Antibody Fv designs against Antitoxin

The target was Antitoxin, with this sequence: MEKPEVLWTRIEVNPRIMLGKPVIRGTRIPVELILRKLSEGATEEMLLEAYPHLTREDIRAALAFAAALLANEESLTL

The starting Fv, with its heavy chain (HC) and light chain (LC) each numbered sequentially: VH: QVQLQESGPGLVKPSETLSVTCTVSGGSISSHDDDLGWIRQPPGKGLEWIGSIFFGVDIKYNPSLKSRVTISVDTSKNQFSLKLSSVTAADTAVYYCARESELLVSSGGKKSLEKTAHWGQGTLVTVSS VL: DIQMTQSPSTLSASVGDSVTITCRASQSISRVLAWYQQKPGKAPKLLIYKASKLASGVPSRFSGSGSGTEFTLTISSLQPDDFATYYCQQDYSTPYTFGQGTKLEIK

Predicted starting complex, target first:
Amino acid sequence: MEKPEVLWTRIEVNPRIMLGKPVIRGTRIPVELILRKLSEGATEEMLLEAYPHLTREDIRAALAFAAALLANEESLTL
Amino acid sequence: QVQLQESGPGLVKPSETLSVTCTVSGGSISSHDDDLGWIRQPPGKGLEWIGSIFFGVDIKYNPSLKSRVTISVDTSKNQFSLKLSSVTAADTAVYYCARESELLVSSGGKKSLEKTAHWGQGTLVTVSS
Amino acid sequence: DIQMTQSPSTLSASVGDSVTITCRASQSISRVLAWYQQKPGKAPKLLIYKASKLASGVPSRFSGSGSGTEFTLTISSLQPDDFATYYCQQDYSTPYTFGQGTKLEIK
Repeated sequence: MEKPEVLWTRIEVNPRIMLGKPVIRGTRIPVELILRKLSEGATEEMLLEAYPHLTREDIRAALAFAAALLANEESLTL
Repeated sequence: QVQLQESGPGLVKPSETLSVTCTVSGGSISSHDDDLGWIRQPPGKGLEWIGSIFFGVDIKYNPSLKSRVTISVDTSKNQFSLKLSSVTAADTAVYYCARESELLVSSGGKKSLEKTAHWGQGTLVTVSS
Repeated sequence: DIQMTQSPSTLSASVGDSVTITCRASQSISRVLAWYQQKPGKAPKLLIYKASKLASGVPSRFSGSGSGTEFTLTISSLQPDDFATYYCQQDYSTPYTFGQGTKLEIK
């Protein structure tokens, strides 16, 4: 299964930034914040308006990053 | 209702460290969705942004103050604090804390992300011998 | 750093008038501009964000417009409660910066 490498170039994991949390490159907006707002019912359009430095591609990269992590990570304990 | 209240010493001697604490009530500061900030206003003058904590962990400071300023959080007390070292008379100001959020709200079945902003009442800190 | 310049510095008007305050940014800030109202001895209160969106509880006689580098706050049908100092602020890029303020006085 191929990873969406283009989308991953938009995500940064750097220990010096946000304690190593995944962020949108250049913005320091956490991937988890994007996912949490979407889970609360926010749309892409709402996020683009609320966070003016985000692009639609950044939001999609956050989703792709999370999907890739789930595909390659340990099981979740529910 | 979220409320913010600044507390500080009122008077600080030159060359010492100014310290102000913001206590938040009616809401937790543990969320990484809120931005927590410090703004000051010298008497009779305009507003100057000092710095903010973005997304719970990303701290940015005004470059004009960067070498002298520290912002910190104490989640157990629901407080965040400002320290400004090596103060002079130019640091005399009302110090405000602020909390900003992007909240998903529903009204009449419609959802929108709305910005909310809560400011404390401000506390005057005077730098004088 | 992005400089914010307001005009006029002082504005005199009567109850019932409409007034406009202008804010200019030294470089584009898209629509990422806020307007605050401040009364003596009080903290600033958010009126407008994202150039044109009313904050909760703000009367509709307040409106904002603009994009890029030029922005306006319009207050229609002035009420006694509206005489205050108004600040614009860009929150597009750190350091966040404020205009120098516009004092709206009763004529």

All structures and all changes in binding described here came from prediction, not measurement.

The first design combined HC F54V and HC V57I in CDR-H2 with HC L104Y in CDR-H3. HC F54 had only grazed the target's M18, HC V57 had packed on it, and HC L104 had rested on the target's E40, G41 and A42. The predicted outcome was a decline in binding. No reliable pose emerged, so the new contacts were unknown. Tyrosine may have been too bulky for the close approach to the backbone at G41, but any of the changes could have been responsible. The starting Fv remained the working design.

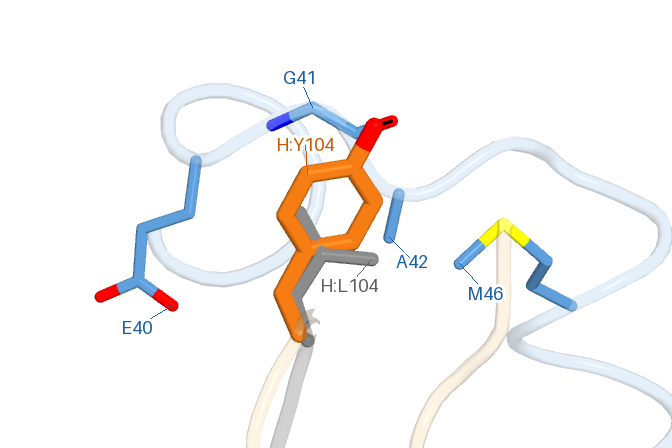
HC L104Y near target E40, G41, A42 and M46, with the old side chain in gray, the new one in orange and target residues in blue. These views use one predicted model apiece and draw its polar contacts as dashes; the text goes by what most predictions agree on, which may be fewer bonds.

The second design carried HC K60Y, HC E102Y and HC T116A. HC K60, in CDR-H2, had sat near the like charge of target R28. In CDR-H3, HC E102 had made a backbone hydrogen bond to target K37 and packed on A50 and Y51, while HC T116 had no lasting contact. For predicted binding, the set was inconsequential. HC Y60 packed on R28 and hydrogen-bonded to it, HC Y102 kept the glutamate's contacts, and HC A116 stayed clear of the target. HC D58 also gained a hydrogen bond to the target's M18 backbone. The contacts did not explain why these additions brought no benefit, and the changes were dropped.

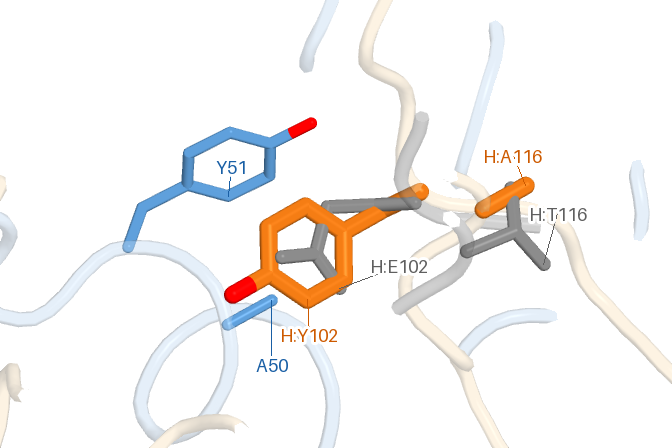
HC E102Y and HC T116A, shown with target A50 and Y51.

The third design tried HC H32Y in CDR-H1, where the histidine had brushed target K21, E32, L33 and R36. What this produced in the model was essentially unaltered binding. The tyrosine packed on M18, K21, E32 and R36 and hydrogen-bonded to K21. Covering flexible, charged side chains may have cost as much in lost hydration as the contacts returned. The histidine stayed.

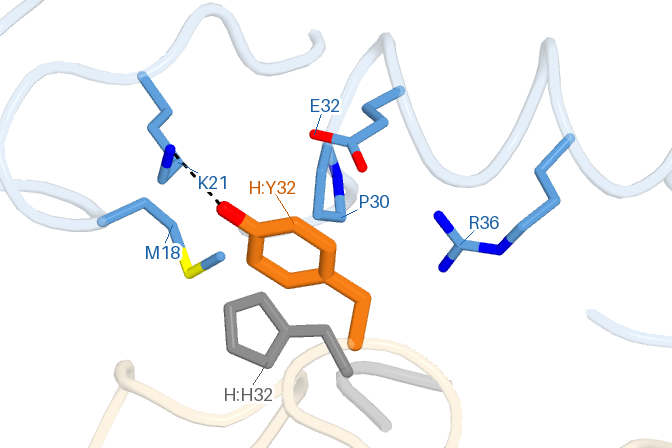
HC H32Y beside target M18, K21, P30, E32 and R36.

Next came LC K50R in CDR-L2. The lysine had hydrogen-bonded to the backbone of target A50 and packed on A50 and P52. With this change, predicted binding improved. The arginine lay against E49 and A50 at the end of a target helix, and LC Y92 gained packing on P52. Arginine's broad, flat, positive tip probably suited this acidic spot better than lysine's compact amine. LC K50R entered the working design.

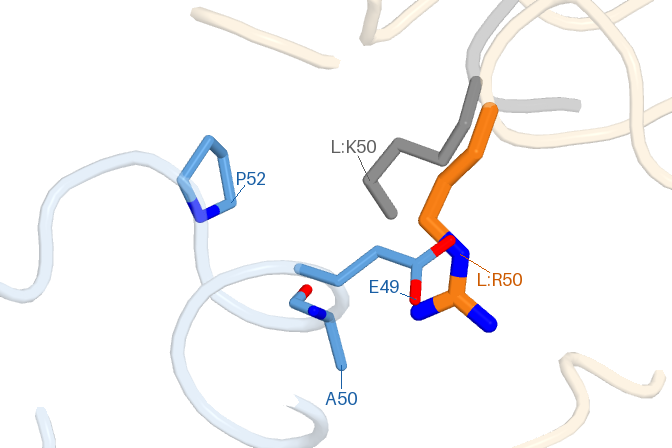
LC K50R with target E49, A50 and P52.

The fifth design made HC F54G, HC D58S and HC L104V. HC F54 had scarcely reached target M18, HC D58 had packed on M18 and formed a salt bridge with R28, and HC L104 had covered E40, G41 and A42. The computed result was a decline in binding. HC G54 made no stable contact, HC S58 merely packed on R28, and HC V104 reached only E40. Nearby, HC F55 left M18 and picked up Y51. Losing the salt bridge and shortening the leucine were both plausible causes, which new contacts from HC H32 and HC K111 did not offset. Nothing was kept.

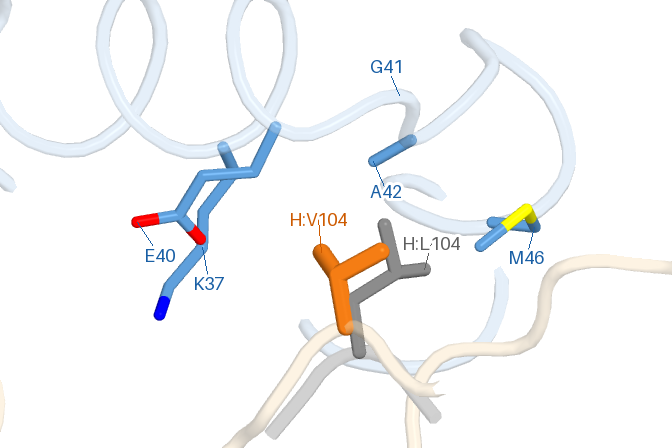
HC L104V with target K37, E40, G41, A42 and M46.

The sixth design joined HC F55Y and HC V57A to the reversion LC R50K. HC F55, in CDR-H2, had packed on target M18, R28, I29, P30 and L33, HC V57 on M18 and L19, and LC R50 on E49 and A50. For binding to the target, the combination was predicted to be harmful. HC Y55 touched the same residues as the phenylalanine, but HC A57 lost L19 and LC K50 lost E49. Undoing the helpful arginine was a likely contributor, though the HC changes may have added to the loss. The working design stood.

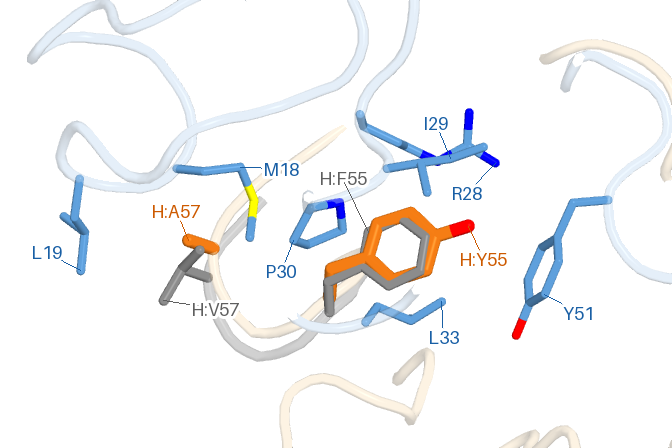
HC F55Y and HC V57A among target M18, L19, R28, I29, P30, L33 and Y51.

The seventh design paired HC L104P with LC Y92F in CDR-L3. HC L104 had lain on target E40, G41 and A42, and LC Y92 had packed on P52 and H53 with a backbone hydrogen bond to H53. What the pair produced was much weaker predicted binding. The complex could not be modelled with confidence. Proline restricts the backbone and may have distorted CDR-H3, making it a likelier cause than the loss of a tyrosine hydroxyl, although neither was tested alone. Both were discarded.

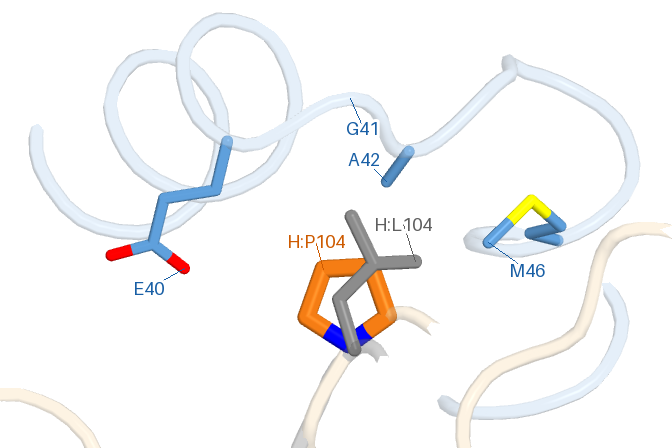
HC L104P with target E40, G41, A42 and M46.

The eighth design made the single change HC K60Q, at the lysine lying close to target R28. Here, modelled binding improved. The glutamine packed on R28, while LC Y92 lost its packing on P52. Removing a positive charge beside the arginine probably relieved repulsion. The equally neutral tyrosine had shown no gain earlier, but it was bulkier and came with other changes. HC K60Q was carried forward.

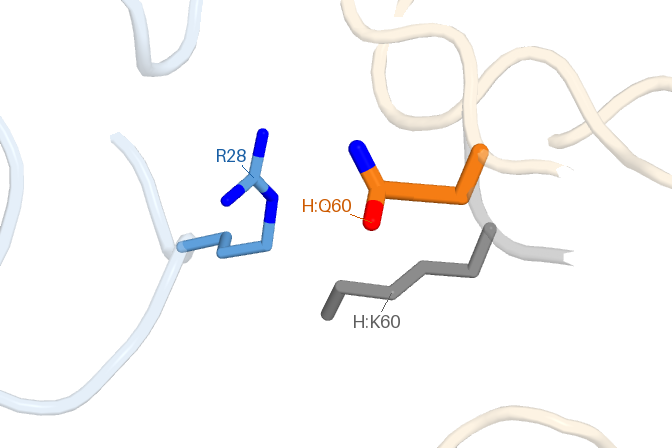
HC K60Q next to target R28.

The ninth design tested LC Y92W. The tyrosine had packed on target H53 and made a backbone hydrogen bond to it. The predicted outcome was no real change in binding. Tryptophan kept those contacts and reached P52, as did LC R31, while LC R50 and LC K53 gained contacts with target E49. This loop apparently accommodated a larger ring without rewarding it, and the tyrosine was retained.

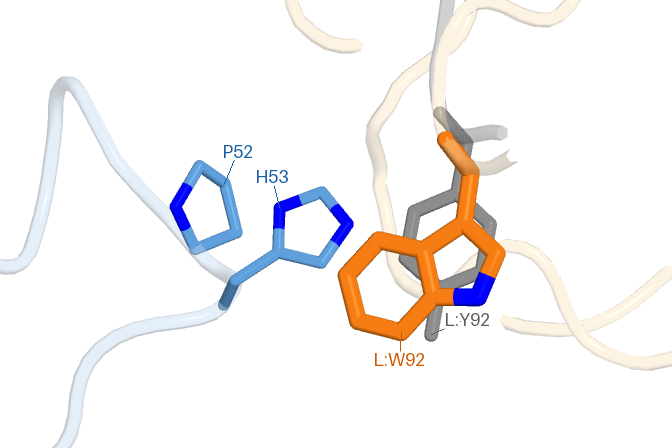
LC Y92W against target P52 and H53.

The tenth design combined HC D33L, HC F55I and HC Q60R. HC D33, in CDR-H1, had formed salt bridges with target R36 and K37, despite lying near the like charge of E40. HC F55 had packed on M18, P30 and L33, and HC Q60 on R28. For predicted binding, these changes were very harmful. No trustworthy pose was obtained. Removing the partner of a basic helix face and returning a positive charge to R28 were both likely to be costly, but their effects could not be separated from that of the isoleucine. None was adopted.

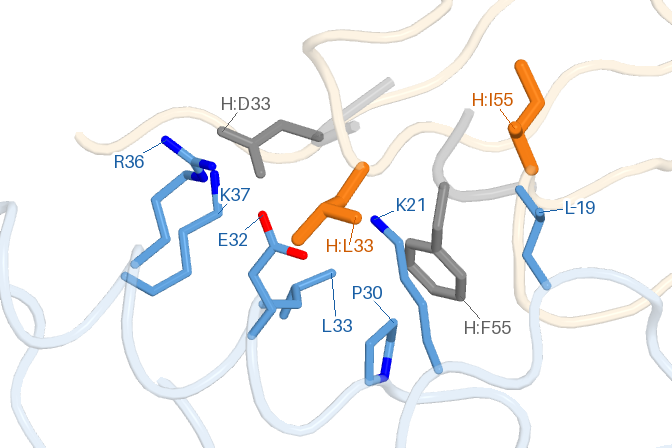
HC D33L and HC F55I with target L19, K21, P30, E32, L33, R36 and K37.

The eleventh design brought together HC V57R, HC E102V and LC Y92W. HC V57 had packed on target M18 and L19, HC E102 on Y51 with a backbone hydrogen bond to K37, and LC Y92 had met H53 through packing and a backbone hydrogen bond. What they produced was tighter predicted binding. HC R57 packed on M18 and K21, despite sharing the latter's charge. HC V102 kept the K37 bond but lost Y51, LC W92 added P52, and HC L113 gained packing on A42. Since the tryptophan alone had made little difference, the gain probably involved an HC change or the combination. All three entered the working design.

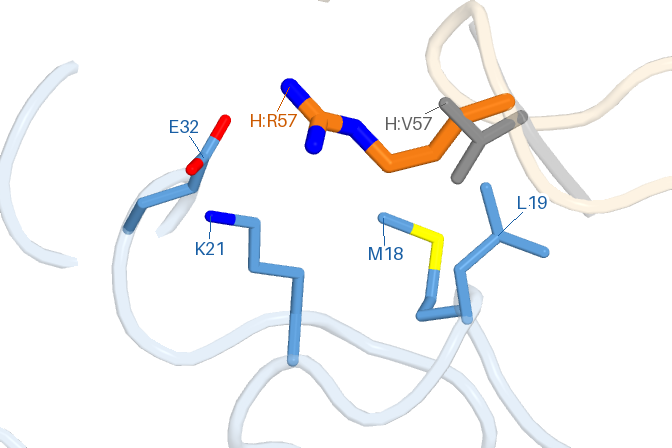
HC V57R near target M18, L19, K21 and E32.

The twelfth design was the reversion HC R57V, removing the arginine that had lain on target M18 and K21. Predicted binding was largely unaffected. The valine packed on M18 and L19 again. The arginine therefore seemed unnecessary for the preceding gain, pointing to HC E102V, alone or with LC Y92W. Shedding an acid near the target's E49 helix might have helped, but the contacts did not show why, and tyrosine there had brought no gain in another combination. HC R57 stayed.

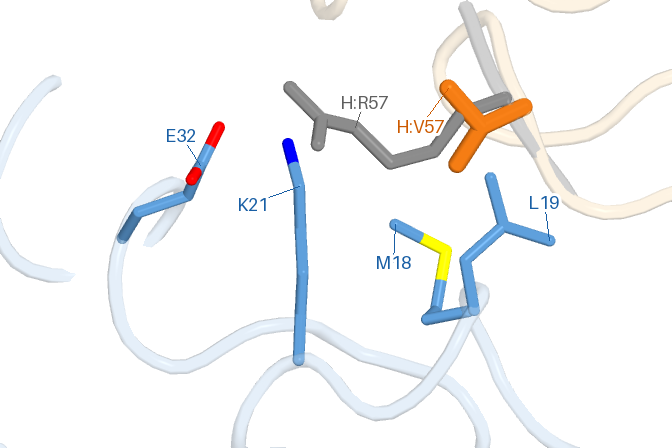
HC R57V near target M18, L19, K21 and E32.

Another reversion, HC Q60K, replaced the glutamine that had packed on target R28. The computed outcome was a decline in binding. The lysine also packed on R28 but brought back the like charge, and HC D58 lost its hydrogen bond to the M18 backbone. This mirrored HC K60Q and strengthened the case for repulsion. The glutamine was kept.

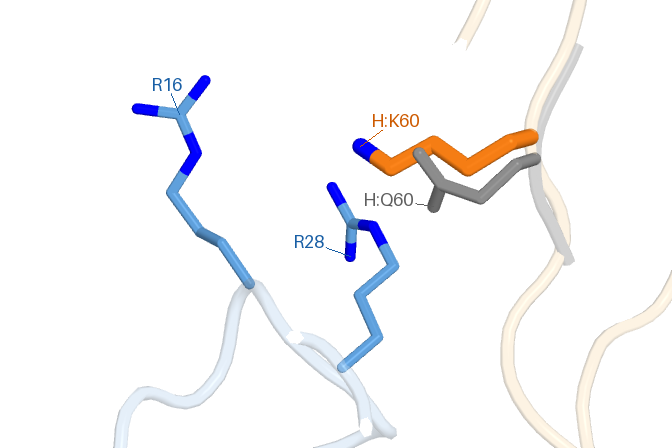
HC Q60K with target R16 and R28.

The fourteenth design paired HC F55L with LC V32S in CDR-L1. The phenylalanine had packed on target M18, I29, P30 and L33, and the valine on P52. For binding to the target, the pair was predicted to be beneficial. HC L55 touched just M18 and P30, and LC S32 hardly reached P52. HC R57 gained packing on L19 and a salt bridge with target E32, and LC K53 packed on E49, although HC D58 lost its M18 backbone bond and HC L104 lost M46. The smaller side chains may have let neighboring residues settle better, but neither could be credited alone. Both joined the working design.

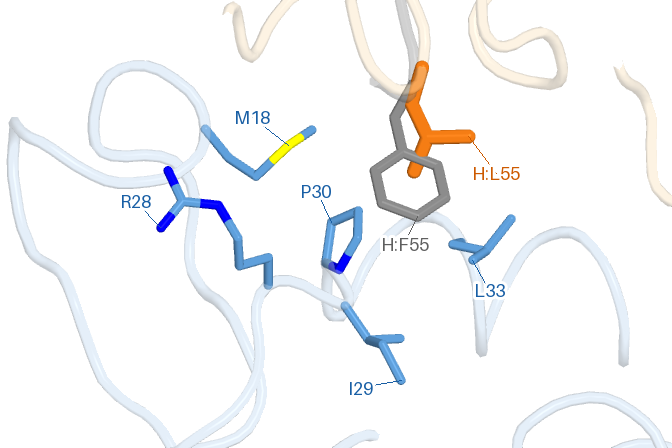
HC F55L among target M18, R28, I29, P30 and L33.

The fifteenth design combined HC S112Y in CDR-H3 with LC R50K. The serine had grazed target M46, while the arginine had packed on E49 and A50 and held E49 by a salt bridge and a hydrogen bond to its backbone. With these changes, predicted binding suffered. HC Y112 still only skimmed M46. LC K50 packed on A50 and P52 but let go of E49, and LC R31 also lost its packing there. The weakened hold on E49 was the likely cause, consistent with the earlier results at this position. Neither change was kept.

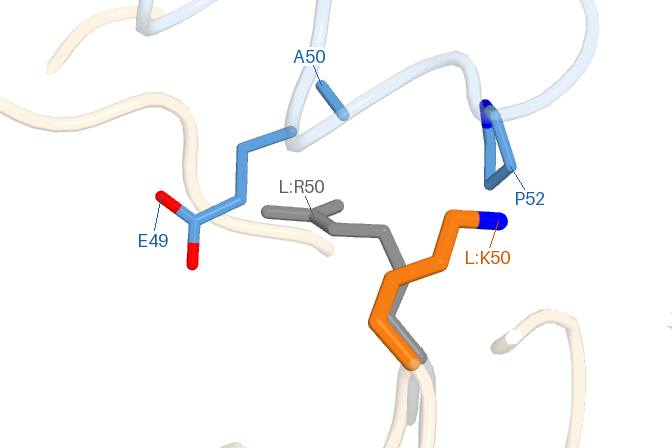
LC R50K with target E49, A50 and P52.

The best design overall was the fourteenth, carrying HC F55L, V57R, K60Q and E102V and LC V32S, K50R and Y92W. It had a confidently modelled interface and was predicted to bind far better than the start. Its sequence was: VH: QVQLQESGPGLVKPSETLSVTCTVSGGSISSHDDDLGWIRQPPGKGLEWIGSIFLGRDIQYNPSLKSRVTISVDTSKNQFSLKLSSVTAADTAVYYCARESVLLVSSGGKKSLEKTAHWGQGTLVTVSS VL: DIQMTQSPSTLSASVGDSVTITCRASQSISRSLAWYQQKPGKAPKLLIYRASKLASGVPSRFSGSGSGTEFTLTISSLQPDDFATYYCQQDWSTPYTFGQGTKLEIK

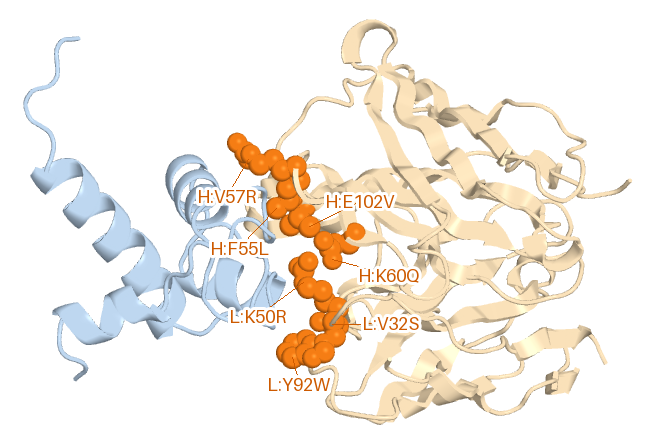
The whole final complex, with the target in pale blue, the binder in pale orange and side chains that differ from the start as orange spheres.

The predictions most clearly favored arginine at LC 50, which held target E49 alongside LC R31 and LC K53, and neutral glutamine at HC 60 beside target R28. They also supported keeping acids at HC 33, facing R36 and K37, and at HC 58, facing R28, though these were replaced only in combinations. Nonpolar packing came from leucines at HC 55 on M18 and P30, HC 104 on E40 to A42, and HC 113 on A42, M46, L47 and A50. Tyrosine or tryptophan suited LC 92 at P52 and H53, valine or arginine suited HC 57, and the best design had small side chains at HC 102 and LC 32. The predictions argued against lysine at LC 50, a positive charge near R28 and, less certainly, replacing HC L104. Larger aromatic side chains that simply added contacts brought no predicted gain on their own.